Designing a minibinder against YjaB

Our target is the putative N-acetyltransferase YjaB from Halomonadaceae.

Target sequence: MIRPAAKEDMPHLVDIWLRASQLAHDFIPAEFWQRRAHDMATRYLPGAETHVLELGGSIIGFAALNGDHLEALFIDPDFQRFGHGTHLMAHAMTCRERITLCVYSRNVRAVSFYRRLGFQSVEDRLEPLSGESETLMAWCRQPNVE

Starting binder: SRIVESLRSALARFIESGGESEADERSLARAFDAARARFNELKAKGGRSPAEEREFRELNEAKGRVVRVLLRQ

Co-folded model of the target and the binder:
Amino acid sequence: MIRPAAKEDMPHLVDIWLRASQLAHDFIPAEFWQRRAHDMATRYLPGAETHVLELGGSIIGFAALNGDHLEALFIDPDFQRFGHGTHLMAHAMTCRERITLCVYSRNVRAVSFYRRLGFQSVEDRLEPLSGESETLMAWCRQPNVE
Amino acid sequence: SRIVESLRSALARFIESGGESEADERSLARAFDAARARFNELKAKGGRSPAEEREFRELNEAKGRVVRVLLRQ
């Protein structure tokens, strides 16, 4: 079941974000994520258009959008590799004509995941806070093919 | 808008500090709260003027950039 996020969901979503980020981005100190968890839950994440995947009353993951940009897609580490990311992205794609996103270039699994969904790499650049390379990717509904 | 520019400037300083300046982080939080409050005010309004539509869009973009820097995937 995919539904809009509610304010009471924010602690659970941030917990998923924290655990998933620490696993995916071990090149960034865990303290970075932990230091910001409270403000993320109370200040920054509530403003995003967030879609929650819920199974049996349990939150499994979420996708956060801002306009046409996907700010986040996170699946609870205990529930990864069951197609839940594809399910959330399919939902987001029904809601948009185009989606852009940035993902750390070294996260090869994430890049491959988005590519399989029809995203294309646009450019690589440095992510300004960490200094790590990130890839800008884009998807458009019915791209022009000649 | 002065609120949009204040948020953009606060984010730039936070980034320049590498996320390590407590003072810049507090300033970013305050600027974000102001931008969110103005955004919500405009969102609730029926019939925004052209100038207000532009501000609404710019607020959304600036707030989104903060989320993008912090949330990261």
């Amino acid at each position: 079941m995919i539904r809009p996020a509610a304010k009471e969901d924010m602690p659970h979503l941030v917990d998923i974000w924290l655990r998933a980020s620490q696993l995916a981005h071990d090149f960034i100190p865990a303290e970075f994520w932990q230091r910001r968890a409270h403000d993320m839950a109370t200040r920054y994440l509530p403003g995003a258009e967030t879609h929650v995947l819920e199974l049996g009353g349990s939150i499994i993951g979420f996708a956060a959008l801002n306009g046409d940009h996907l700010e986040a897609l996170f699946i609870d580490p205990d529930f990864q590799r069951f197609g839940h990311g594809t399910h959330l992205m399919a939902h987001a794609m029904t809601c948009r004509e185009r989606i852009t996103l940035c993902v750390y270039s070294r996260n090869v699994r994430a890049v491959s995941f988005y590519r399989r969904l029809g995203f294309q790499s646009v450019e690589d650049r440095l992510e300004p806070l960490s200094g790590e390379s990130e890839t800008l990717m884009a998807w458009c509904r019915q791209p022009n093919v000649e | 808008s002065r609120i949009v520019e204040s948020l953009r400037s606060a984010l730039a300083r936070f980034i320049e500090s590498g996320g390590e300046s407590e003072a810049d982080e507090r300033s970013l939080a305050r600027a974000f709260d102001a931008a969110r409050a103005r955004f919500n005010e405009l969102k609730a309004k029926g019939g925004r003027s052209p100038a207000e539509e532009r501000e609404f869009r710019e607020l959304n973009e600036a707030k989104g950039r903060v989320v993008r820097v912090l949330l990261r995937q």

Every structure and binding effect we discuss is predicted by computer, and none is measured in a laboratory.

1. Carrying A29V/G64N, the binder is predicted to bind better than the starting design. Valine rests against target R43, as alanine does, while the asparagine hydrogen-bonds to target N66, which glycine only grazes. That bond may help, but the two swaps arrive together, so neither gets sole credit. We keep both.

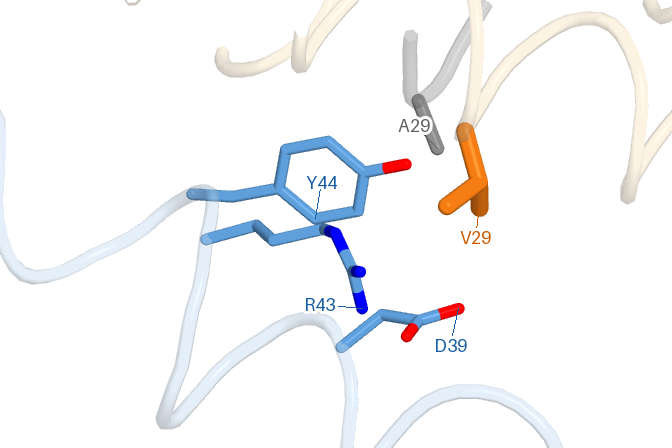
A29V beside target D39, R43 and Y44, with the old side chain gray, the new one orange and target residues blue. The close-ups each come from a single predicted structure, whose polar contacts are dashed; the description keeps to bonds found in a majority of the models.

2. Note that E25M/L71G is expected to leave the complex about as strong as before. Methionine gives up a salt bridge to target R36, and glycine loses leucine's packing against target W17, M40 and A72. New hydrogen bonds, including one from the binder's L70 backbone to target W17, may compensate. We keep neither swap.

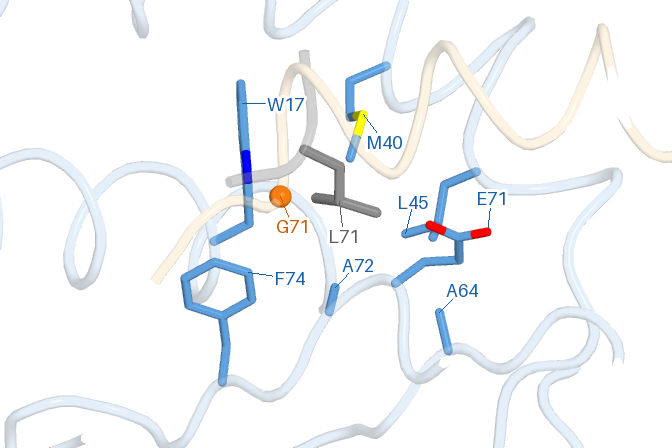
L71G among target W17, M40, A72 and F74.

3. Predicted binding after E25Q/V66A is sharply reduced. Glutamine trades the salt bridge to target R36 for hydrogen bonds to target D39 and the R35 backbone, and alanine no longer reaches target Y44. Since the previous candidate tolerates losing that bridge, the missing tyrosine contact is a plausible contributor.

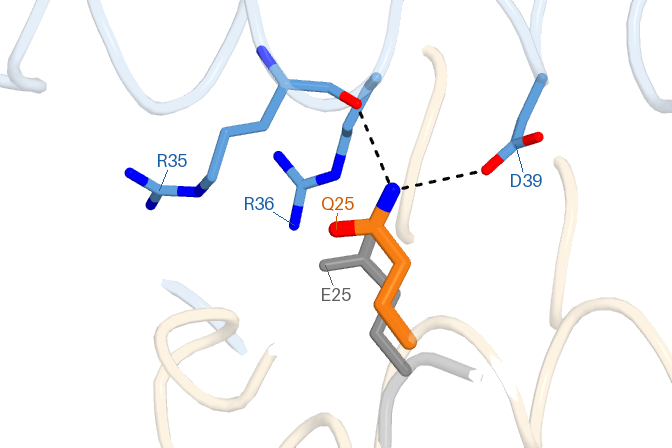
E25Q near target R35, R36 and D39.

4. With E25Q/N64S, the binder is modelled to bind far worse than the best design so far. Glutamine hydrogen-bonds to target R36 and D39 without forming a salt bridge. Serine bonds to target N66 and E71 but lacks asparagine's packing. Both E25Q candidates fare badly, though neither isolates that swap.

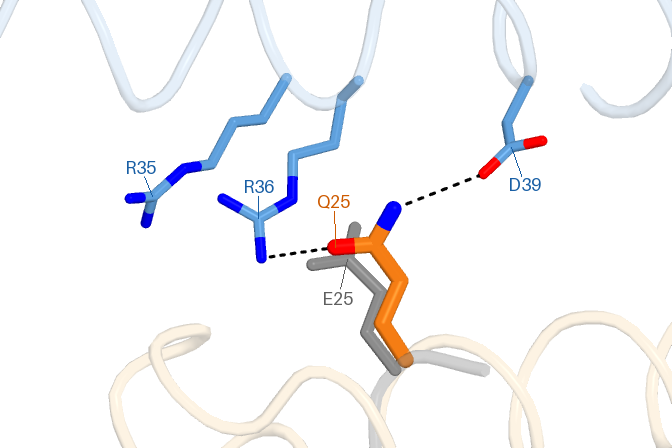
E25Q alongside target R35, R36 and D39.

5. We expect E20D/R36E to weaken the complex. The shorter acid at binder position 20 loses its salt bridge to target R35, and glutamate at binder position 36 loses arginine's hydrogen bond to the target T42 backbone. Either loss could account for the decline.

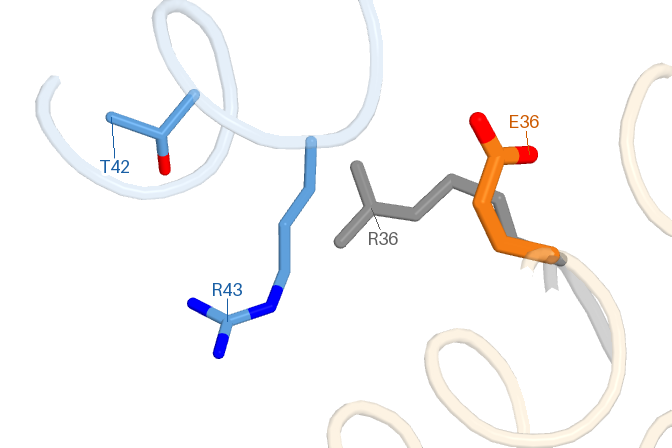
R36E next to target T42 and R43.

6. After G18V/Q73L, computed binding falls steeply. Binder position 18 only brushes target L129 either way. At the binder's tip, leucine touches target strand residues including A72 and V103, but the hydrogen bonds to target Y114 and the Y104 backbone disappear. This site seems to prefer a polar side chain.

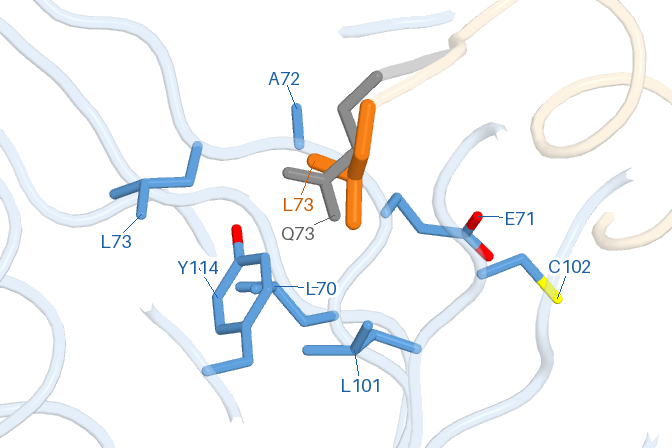
Q73L among target A72, L73, C102 and Y114.

7. Carrying E25R/Q73L, the binder is predicted to bind far worse than the best design so far. It cannot be placed reliably on the target, so its new contacts are unknown. Arginine could repel target R36, and leucine lacks the amide that bonds to target Y114.

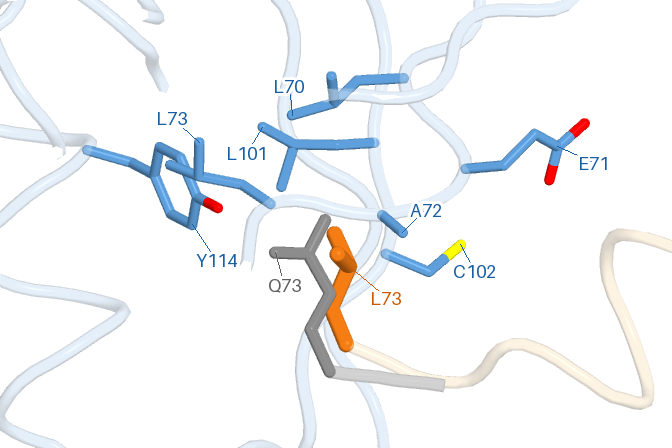
Q73L with target A72, L73, L101 and Y114.

8. V29A/N64G/V67L/L71F is expected to strengthen the complex. The first two swaps restore the starting residues, and binder L67 keeps valine's contacts with target Y44 and E71. Phenylalanine retains target W17, M40 and A72, extends to L45, F62, E71 and F74, and adds a backbone hydrogen bond to W17. Filling this largely hydrophobic pocket plausibly helps, although L71F is never tested alone. This candidate becomes the best design so far.

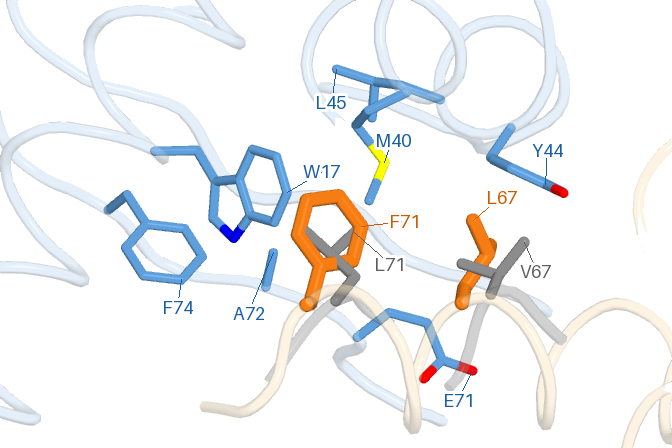
L71F and V67L amid target W17, M40, Y44, L45 and F74.

9. Modelled binding after L28I/F32V/R72W/Q73M is greatly reduced, and no dependable arrangement emerges. The swaps remove the ring lying against target R43 and Y44, the charge paired with target E127, and the amide bonded to target Y114. We cannot tell which loss matters most.

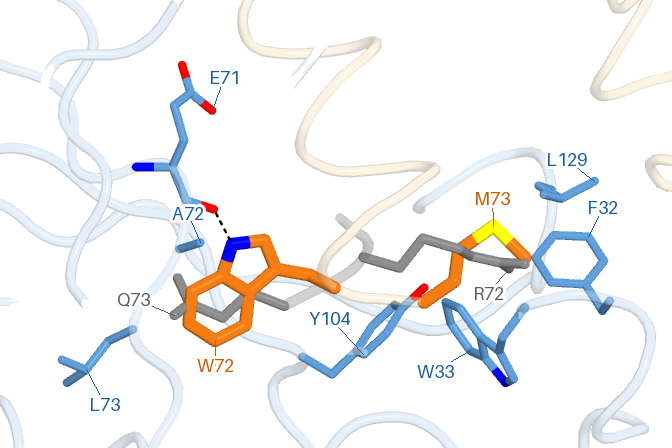
R72W and Q73M with target F32, W33, L73 and Y104.

10. With G18Q/F32M, the binder is predicted to bind worse than the best design so far. Binder position 18 still only skims target L129. Methionine holds on to target Y44 but loses R43, and binder Q73 loses its bond to target Y114. A broad aromatic ring may span the target's R43 and Y44 better than a flexible chain.

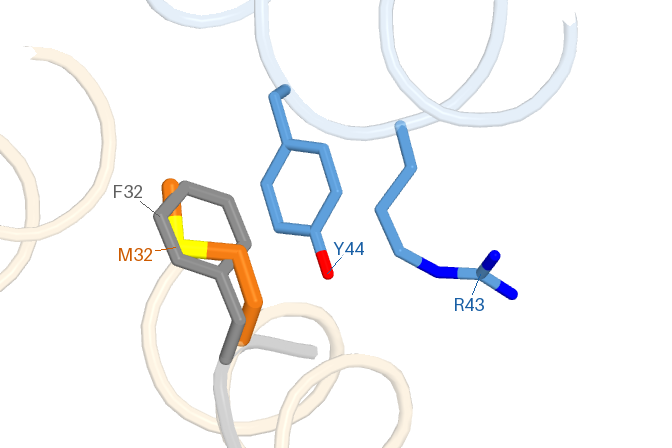
F32M against target R43 and Y44.

11. We expect F32L/R65K/L67M/R68Y to weaken the complex severely. The binder's placement is too uncertain to read new contacts. Binder R65 has no stable partner to lose, but tyrosine cannot replace binder R68's salt bridge to target E71, and two side chains touching target Y44 change at once.

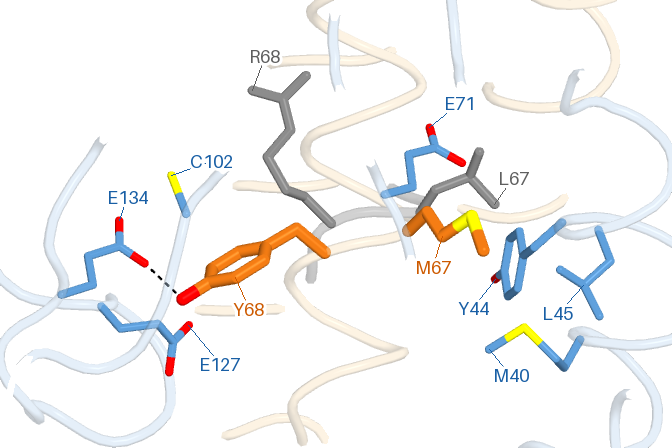
R68Y and L67M near target M40, Y44, E71 and E127.

12. After G18P/L67M, predicted binding drops a long way. Methionine keeps target E71 but loses Y44. Proline gains contact with target L129, while binder G19 loses its backbone bond to target R36 and binder E20 its bridge to target R35. The rigid proline may distort this loop.

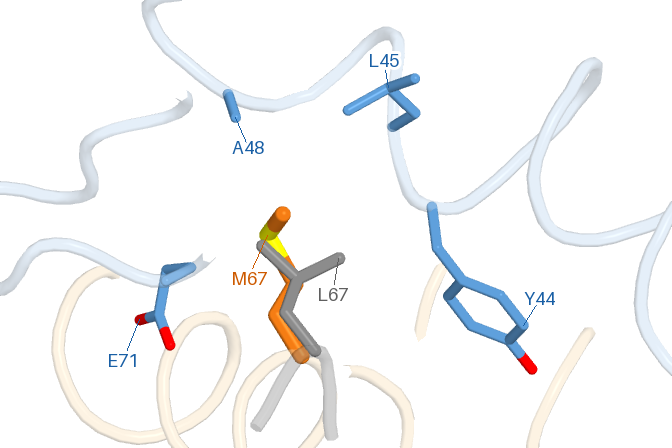
L67M beside target Y44, L45, A48 and E71.

13. Carrying E25D/D33T, the binder is computed to bind better than the best design so far. The shorter acid keeps the salt bridge to target R36, gives up one to R35, and no longer sits close to the target's negative D39, perhaps easing repulsion. Threonine replaces a salt bridge to target R43 with a hydrogen bond, and binder L28 and the A29 backbone now engage target Y44. We carry both swaps forward.

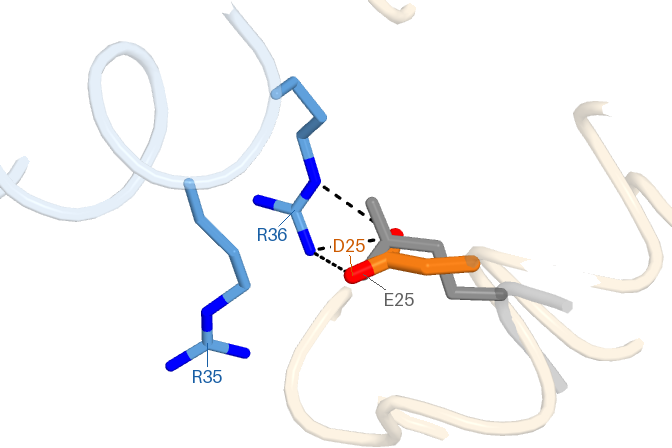
E25D facing target R35 and R36.

14. Note that S21Y/A29L is expected to weaken the complex. Tyrosine, like serine, scarcely meets target R35. Leucine adds contact with target R43 and Y44, yet binder F32 and L28 lose those respective partners, and binder E20 loses its salt bridge. The extra bulk may displace its neighbors.

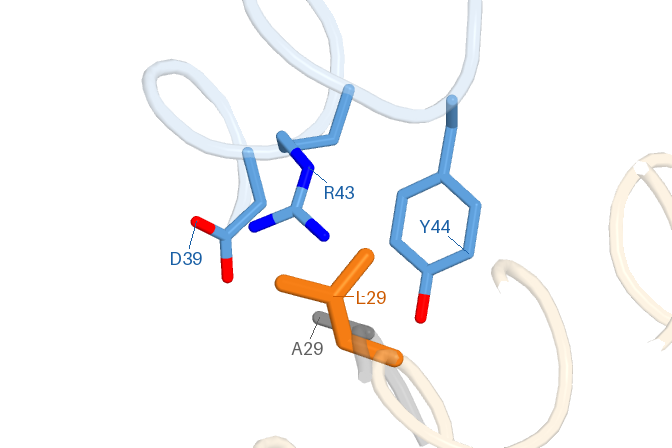
A29L near target D39, R43 and Y44.

15. Computed binding after N60D/R72F is much reduced. Aspartate loses asparagine's hydrogen bonds to target N66. Phenylalanine still nestles among the target's aromatic residues, but cannot reproduce arginine's hydrogen bond to target Y104 or its salt bridge to E127. Packing alone may be insufficient here.

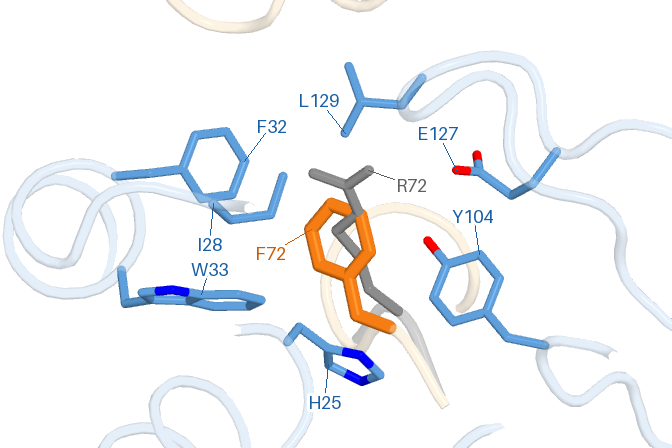
R72F among target H25, F32, W33, Y104 and E127.

16. With L28I/R72D, the binder is predicted to bind far worse than the best design so far. Isoleucine hardly reaches target Y44. Aspartate forfeits arginine's packing and polar bonds, merely grazing target H25. It is probably too short for this site, and its charge cannot pair with target E127.

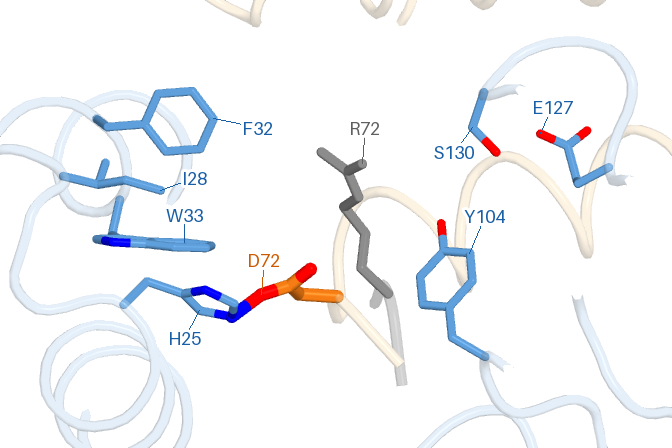
R72D with target H25, I28, Y104 and E127.

17. G19K/R36K/L67I/Q73L is expected to weaken the complex greatly. Binder K19 touches target F32 but loses glycine's backbone bonds to target R35 and R36. Binder K36 loses the bond to the target R43 backbone, and isoleucine makes only glancing contacts. Leucine gives up glutamine's hydrogen bonds, including that to target Y114. Several weakened sites probably contribute.

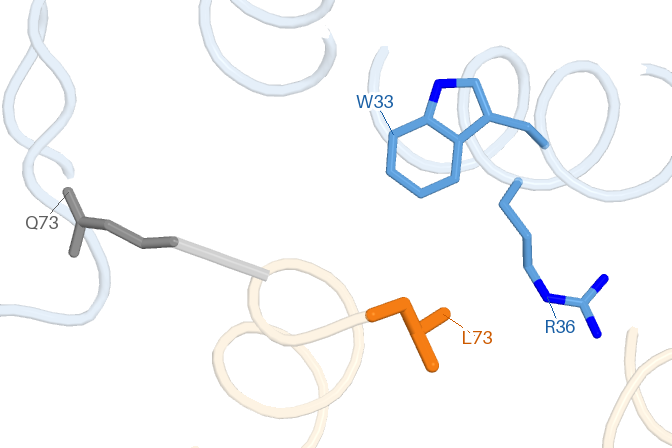
Q73L near target W33 and R36, with the old binder laid onto the new pose.

The best design overall is candidate 13. It carries E25D/D33T/V67L/L71F relative to the start and is predicted to bind far better, with a confidently modelled interface.

Final binder: SRIVESLRSALARFIESGGESEADDRSLARAFTAARARFNELKAKGGRSPAEEREFRELNEAKGRVLRVLFRQ

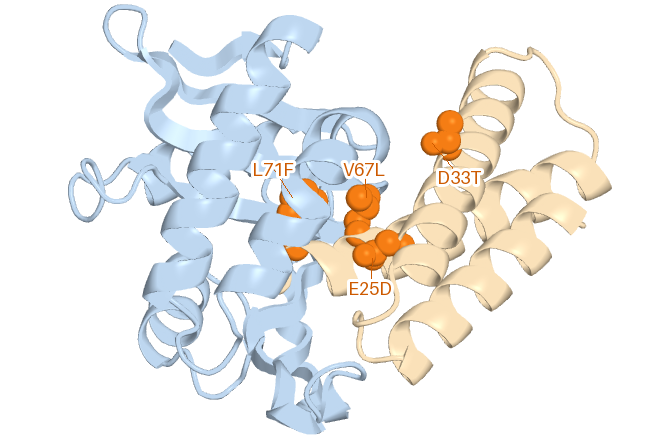
The whole final complex, with the target pale blue, the binder pale orange and side chains that differ from the start as orange spheres.

So what does YjaB want from a binder? At the binder's C-terminal end, the predictions favor aromatic F71 in the pocket around target W17, M40 and F74, although glycine is tolerated there in one pairing. They favor long, positive R72 reaching target E127, and polar Q73 bonding to target Y114 and nearby backbone. Every candidate that replaces binder R72 or Q73 fares far worse, always alongside other swaps.

Along the helices, the predictions favor hydrophobic binder residues L28, F32, V66, L67 and L70 around target Y44, with a small side chain at binder position 29. Polar contacts complete the interface: the binder's acidic E20 and D25 pair with target R35 and R36, binder T33 and R36 bond to target R43, binder N60 bonds to target N66, and binder R68 pairs with target E71.

Because the swaps come in groups, the cautions are inferences too. The predictions argue against thinning the packing around target Y44, putting proline at binder position 18, reversing the charges at binder positions 25, 36 or 72, and making the binder's last two residues hydrophobic.